# Side-chain swaps at a nanobody interface with a Pcc1-like subunit

The starting design was a nanobody modelled against the strands and helices of the KEOPS complex Pcc1-like subunit from a Euryarchaeota archaeon. All structures and binding changes described here were computed, and none was observed experimentally.

Target sequence: MQKAFLEFHHPRADVIERALKPESAEPMPKTSVRISKDGDRITLDIESQDMNGLRAAINSYLRWIDMTVRITDRIGE

Starting nanobody: QVQLQESGGGLVQAGGSLRLSCTASGRTSSIYRVGWFRQAPGKDREFVAAIRWRDGRTDNAGSVKGRFTISRDNAKNTVYLQMNSLKPEDTAVYYCAAAESDFGIGFRIFMYWGQGTQVTVSS

A model of the two together, with the target as the first chain:
Amino acid sequence: MQKAFLEFHHPRADVIERALKPESAEPMPKTSVRISKDGDRITLDIESQDMNGLRAAINSYLRWIDMTVRITDRIGE
Amino acid sequence: QVQLQESGGGLVQAGGSLRLSCTASGRTSSIYRVGWFRQAPGKDREFVAAIRWRDGRTDNAGSVKGRFTISRDNAKNTVYLQMNSLKPEDTAVYYCAAAESDFGIGFRIFMYWGQGTQVTVSS
């Protein structure tokens, strides 16, 4: 089981976390993601059966997070 | 490509102290951050503290701020977690992890993990 932990901070972590929740996510087979928030800190705990799946999941979530953060920042200006 | 080995876990009474060590080997030139994480039985893995490899800037989770201190020994490729004022809720397996890069919006991505060391704090 391969694991990654992604962590970042945002003043609007509550908005970001809600947008990232995996309710309608496109889960990769054999891969799980848990999202949580502590204050302005957002964390993603990612597990996959192999490194290729892990890196694919990381890349997918980084793109999604980048888009979500950019949208959130625009709304809050 | 990066291997991490933890040591220093054990049994300690509440109020006591322990120092965990994490020694990195392999392609250590690619390491950007080293962090400590913990997982208690039945709970999710939790961030504890991290240190930037190059300049020693640190970050701590709120739950351990003021009690735990992360540090680095440049000569030994080793990162330490000094845990003071330990409480029973600090009981967990502690994992060392390494991140290779800091992406443009301040992401920390820890992908290399040690085997873990048990810390047990008795009341």
């Amino acid at each position: 089981m391969q694991k990654a932990f992604l962590e970042f901070h945002h003043p609007r972590a509550d908005v970001i976390e809600r947008a990232l929740k995996p309710e309608s996510a496109e889960p990769m087979p054999k891969t799980s993601v848990r999202i949580s928030k502590d204050g302005d800190r957002i964390t993603l705990d990612i597990e996959s059966q192999d490194m290729n799946g892990l890196r694919a999941a990381i890349n997918s979530y980084l793109r999604w997070i980048d888009m979500t953060v950019r949208i959130t920042d625009r709304i809050g200006e | 490509q990066v291997q991490l080995q933890e040591s220093g876990g054990g049994l300690v009474q509440a109020g006591g102290s322990l120092r965990l060590s994490c020694t990195a080997s392999g392609r250590t030139s690619s390491i950007y951050r080293v962090g400590w994480f913990r997982q208690a039985p039945g709970k999710d893995r939790e961030f504890v503290a991290a240190i930037r490899w190059r300049d020693g800037r640190t970050d701590n989770a709120g739950s351990v701020k003021g009690r735990f201190t992360i540090s680095r020994d440049n000569a030994k490729n080793t990162v330490y977690l000094q845990m003071n004022s330990l409480k029973p809720e600090d009981t967990a397996v502690y994992y060392c992890a390494a991140a290779e890069s800091d992406f443009g919006i301040g992401f920390r991505i820890f992908m290399y993990w040690g085997q873990g060391t048990q810390v047990t704090v008795s009341s």

Numbering runs sequentially along each chain and follows no antibody scheme. The binder's CDR3 lay along a target strand, with R108 and F110 making backbone hydrogen bonds to target E7 and F5, respectively. Binder F103, F107, I109 and M111 rested on a largely hydrophobic surface formed by target L6 and F8 and helical I58, L62 and I65. From the framework, F37 and W113 covered target F5, while D44 and R45 formed salt bridges with target R34 and D45, respectively.

## CDR3 along the target strand

The first candidate, R108F, was predicted to improve binding, and it became the running best. Binder R108 had made both a backbone hydrogen bond and a salt bridge with target E7, and phenylalanine kept only the former. Binder R33, in CDR1, now paired with E7, while binder D59 and G62 gained hydrogen bonds to target H9 and D38. Binder W113 stopped packing against target K3. The charge at 108 was evidently dispensable, perhaps because R33 could replace it.

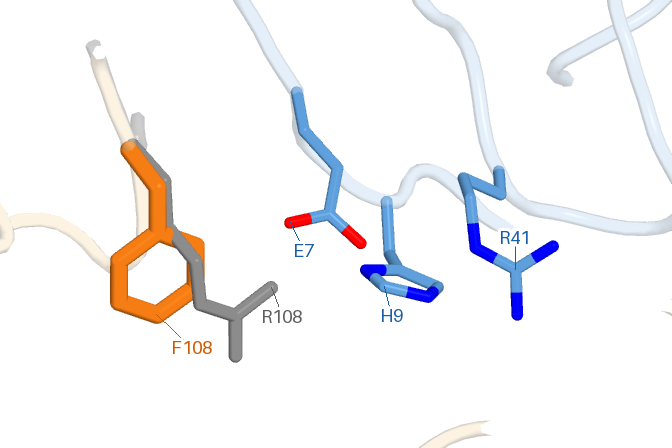
R108F is shown with target E7, H9 and R41, with the old side chain gray, the new one orange and target residues blue, as in all close-ups. Here and below, any dashes link polar atoms that lie close in one sampled model; only those that persist from model to model count as bonds in the text.

The computed verdict on F107M was beneficial, and the swap was carried forward. Methionine met target L6, F8, L62 and I65, just as phenylalanine had. The contacts therefore did not explain the gain, although a flexible side chain may fit more easily between strand and helix than a rigid ring.

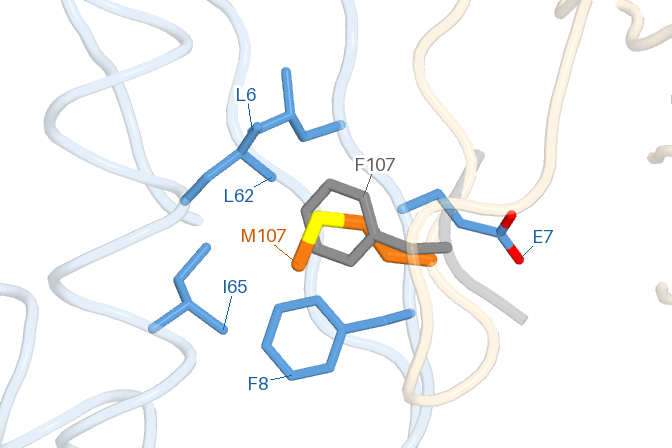
F107M is shown with target L6, E7, F8, L62 and I65.

For I109L, the predicted effect was strongly unfavorable. Binder I109 had nestled against target L6, I58 and L62, but with leucine the binder could not be placed reliably. Since the two residues share size and hydrophobicity, shape probably mattered: isoleucine branches next to the backbone, which suits an extended strand.

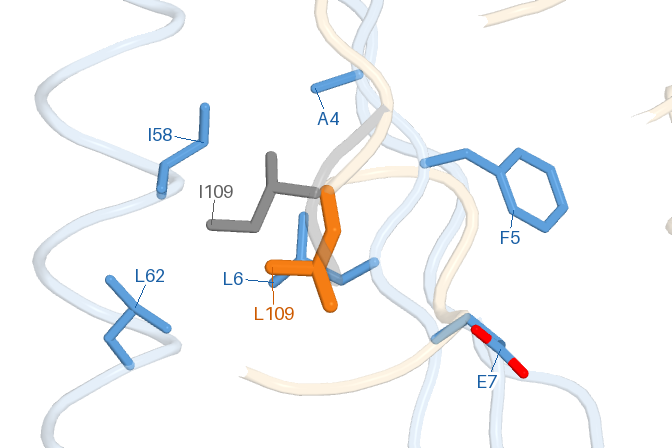
I109L is shown on the earlier design's pose, near target L6, I58 and L62.

According to the model, F110L likely diminished binding by a large margin. Binder F110 had packed against target F5 as well as hydrogen bonding to its backbone, and the leucine variant had no dependable binding mode. An aliphatic side chain may be a poor substitute for a ring beside F5.

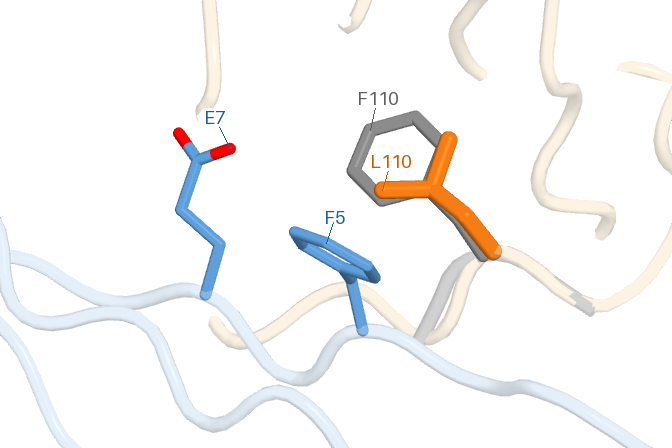
F110L is shown with target F5 and E7.

The G106Q+F108Q+F110Y candidate was predicted to be a far weaker binder than the running best. Binder G106 had only grazed target E7 and F8, whereas F108 and F110 held the backbone pairing. The new complex was too uncertain to interpret, and the loss could not be assigned to any one swap.

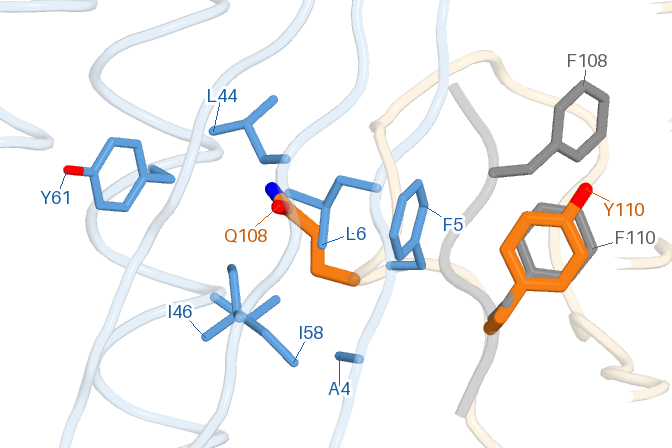
F110Y and F108Q are shown on the earlier design's pose, with target residues including A4, F5 and L6.

F110D appeared, in the model, to impair binding severely. The binder's contacts from 110 to target F5 gave way to an unresolved placement. Aspartate offers little surface for packing and would bring a negative charge near target E7, either of which could account for the result.

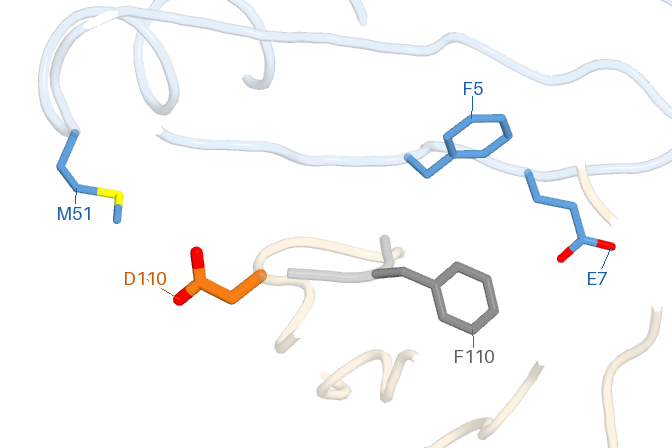
F110D is shown on the earlier design's pose, with target F5, E7 and M51.

## The helix face and the flanking loops

Relative to the running best, G104F+F110Y was predicted to improve binding, and both swaps were kept. Binder G104 had made no lasting contact, but phenylalanine reached target L62 and D66. Tyrosine at 110 preserved the backbone bond and packing with target F5 while adding packing and a hydrogen bond to E7, which binder F108 also now leaned against. Extra hydrophobic cover and a well-placed hydroxyl were both plausible contributors, though their shares could not be separated. Tyrosine at 110 was at least compatible with the interface, despite its presence in the earlier glutamine-bearing candidate.

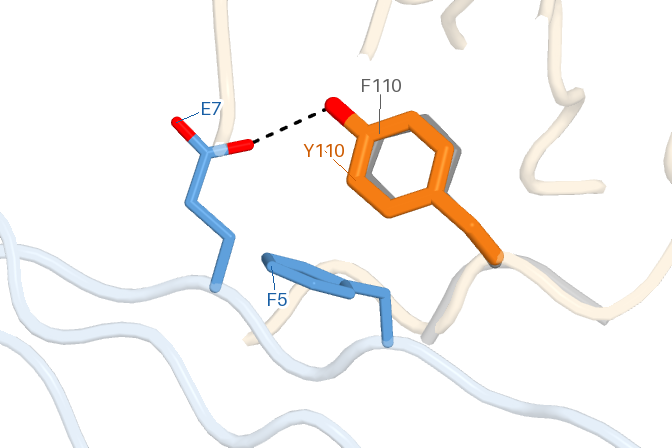
F110Y is shown with target F5 and E7.

R52N+D102G+F103S received a beneficial verdict from the model and became the running best. Binder positions 52, in CDR2, and 102 had no persistent target contact before or after, and 103 only brushed target L62 as either residue. A salt bridge from binder D59 to target R41 was lost. These contacts offered no explanation for the gain, which may have arisen from a change in loop conformation.

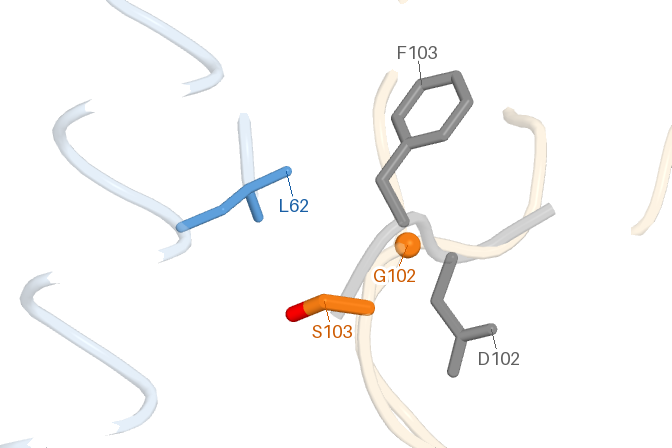
F103S and D102G are shown near target L62, with the old binder laid onto the new pose.

The computed effect of R33M+D59Q+M111Y was strongly unfavorable. Binder M33 gave up the salt bridge to target E7. Q59 removed a like charge near E7 and hydrogen bonded to target H9 and R41, while Y111 extended the binder's packing from target I58 to M51 and L54. However, binder I109 lost its contact with I58, Y110 its hydrogen bond to E7, and framework F47 its packing on E7. The new contacts apparently did not compensate for this disturbance, though no single swap could be blamed.

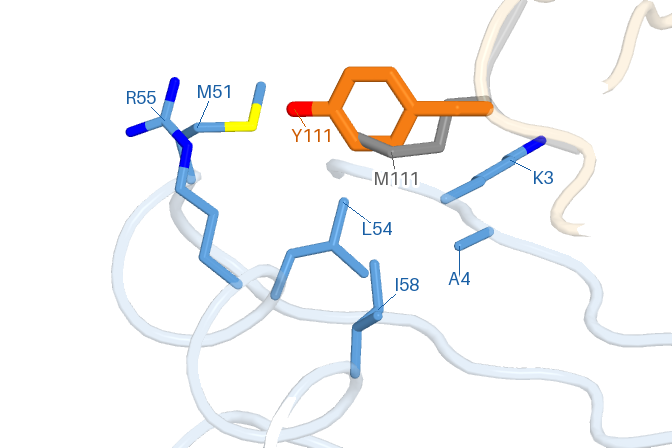
M111Y is shown with target residues including M51, L54, R55 and I58.

## CDR3 side chains and their CDR1 neighbors

By the model's account, Y110S likely reduced binding greatly. Serine retained the backbone bond to target F5 but lost the packing on F5 and E7 and the hydrogen bond to E7. Binder R45 and F47 also lost their packing on F5 and E7, respectively, although D59 regained its salt bridge with target R41. Backbone pairing thus seemed insufficient without a ring to cover the strand and position the hydroxyl.

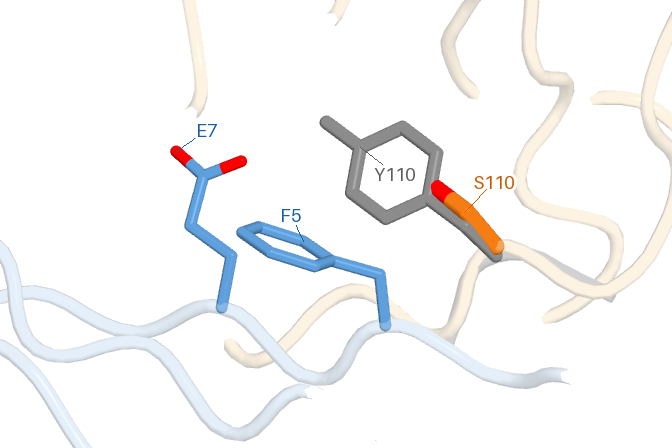
Y110S is shown with target F5 and E7.

The G106H+M107V candidate was essentially no different from the running best in predicted binding, and it was not adopted. Binder position 106 remained peripheral, skimming target E7 and F8. At 107, valine kept target F8 and L62 and exchanged I65 for L6. This suggested some latitude in the size of the hydrophobic residue there, unless the two swaps offset each other.

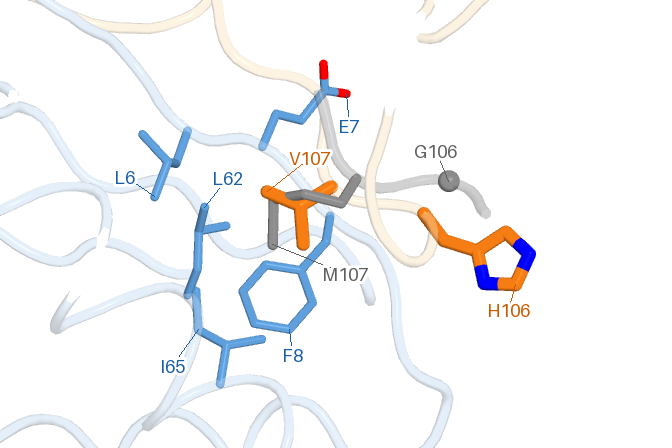
M107V and G106H are shown with target L6, E7, F8, L62 and I65.

S103Y+F104L+F108L appeared to impair modelled binding. Tyrosine at 103 lost serine's faint contact with target L62. Binder F104 had by then settled against target F8 and I65, whereas leucine only grazed L62 and D66. L108 kept the backbone bond to target E7 and packed against it, but binder F47 lost that contact. New contacts from binder D59 to target R41 and from M111 to target L54 did not make up the difference. Reduced packing at 104 was one possible cause, but it was not isolated.

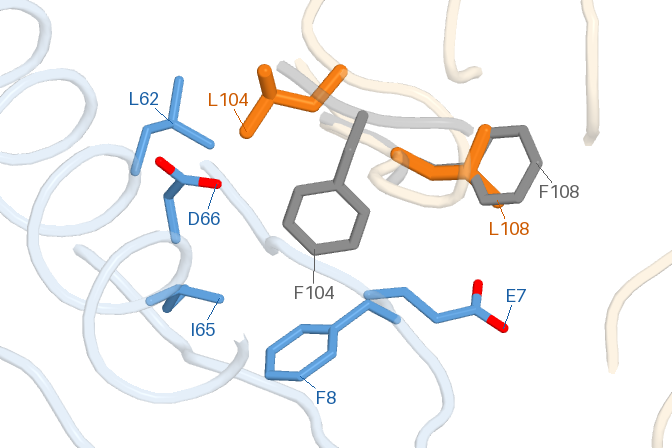
F108L and F104L are shown with target E7, F8, L62, I65 and D66.

What V34M did to predicted binding was essentially nothing, and the running best stood. Neither valine nor methionine at this CDR1 position of the binder made sustained contact with the target, consistent with the neutral result.

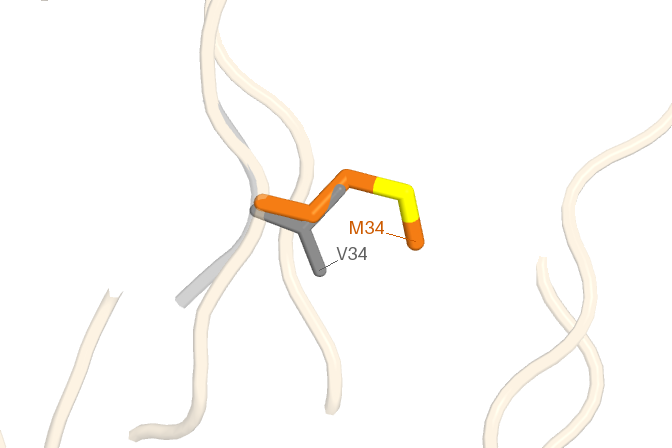
V34M is shown, with no target residue close enough to be drawn.

The computed verdict on F108L alone was detrimental. As before, leucine kept the backbone bond and added packing on target E7, binder D59 paired with target R41, and binder F47 lost its contact with E7. This swap could therefore explain at least part of the decline with S103Y+F104L+F108L. Since F108 made no steady side-chain contact with the target in the running best, its ring may have helped indirectly, by supporting neighboring binder residues.

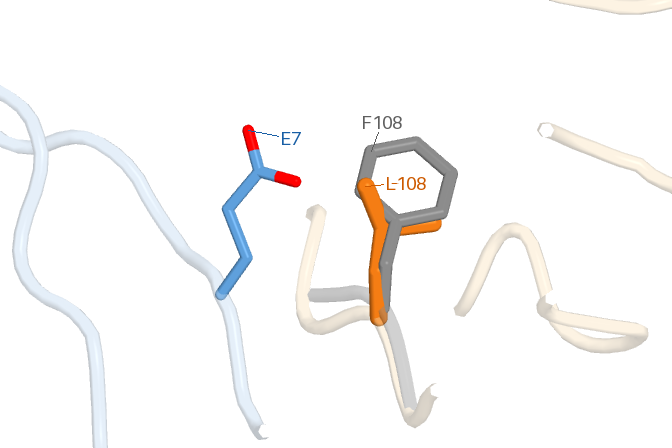
F108L is shown with target E7.

For R33K+Y110G, the predicted effect was strongly unfavorable. Binder R33 and Y110 had both engaged target E7, and Y110 also covered F5, but the variant yielded no trustworthy arrangement. Lysine preserved the charge, whereas glycine removed the ring and would loosen the backbone. The other results at 110 made glycine the likelier cause, although lysine was not tested alone.

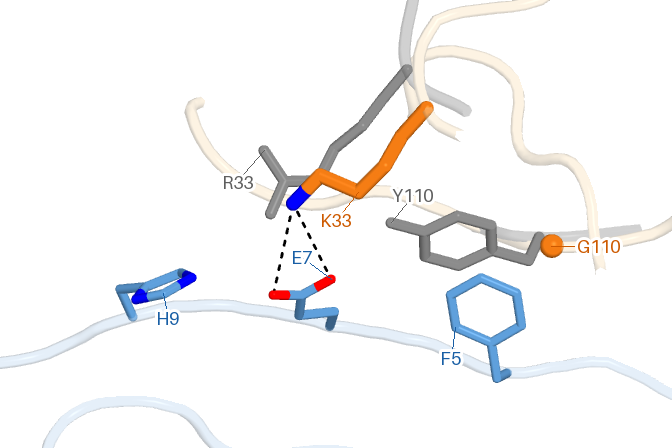
Y110G and R33K are shown with target F5, E7 and H9.

The model indicated that I109K likely diminished binding sharply. Isoleucine's packing against target L6, I58 and L62 was replaced by no credible docking. Burying a charge among these side chains would be costly, and lysine, like leucine, lacks isoleucine's branch beside the backbone.

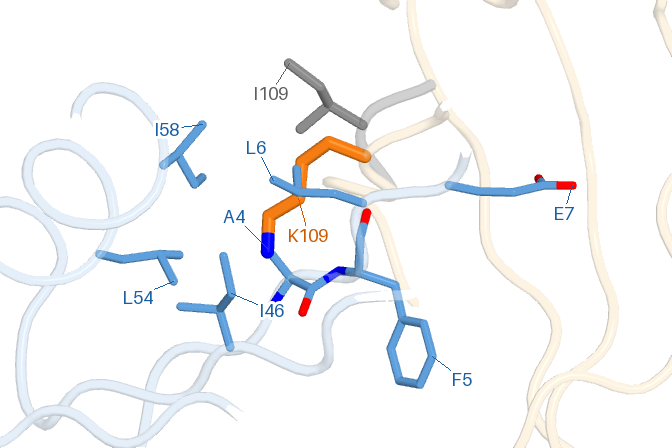
I109K is shown on the earlier design's pose, with target residues including L6, L54 and I58.

## What the target asks of a binder

The best design overall carried R52N+D102G+F103S+G104F+F107M+R108F+F110Y. It was predicted to bind far better than the starting nanobody, and its interface was modelled with confidence.

Final nanobody: QVQLQESGGGLVQAGGSLRLSCTASGRTSSIYRVGWFRQAPGKDREFVAAINWRDGRTDNAGSVKGRFTISRDNAKNTVYLQMNSLKPEDTAVYYCAAAESGSFIGMFIYMYWGQGTQVTVSS

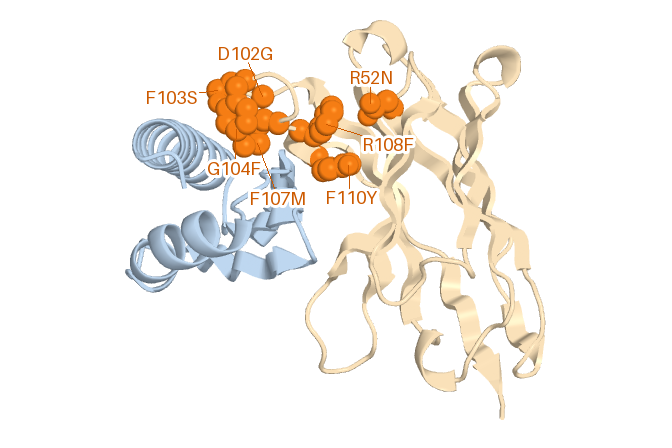
The final complex is shown with the target pale blue, the binder pale orange and side chains that differ from the start as orange spheres.

The predictions favored a CDR3 whose backbone paired with target F5 and E7 through binder positions 110 and 108. Position 110 called for an aromatic ring over F5, with tyrosine also able to hydrogen bond to E7. At 108, phenylalanine was preferred to arginine and leucine. Position 109 needed isoleucine, among the residues tried, against target L6, I58 and L62. Methionine at 107 and phenylalanine at 104 covered the hydrophobic surface around target F8 and I65, though the benefit of F104 was never isolated. Around this core, the best design placed binder R33 opposite target E7, M111 against target I58, and framework F37 and W113 over target F5.

The predictions argued against leucine or a charge at 109, and against small, aliphatic or acidic residues at 110. They also discouraged accepting new peripheral contacts at the expense of those around target F5, E7 and I58.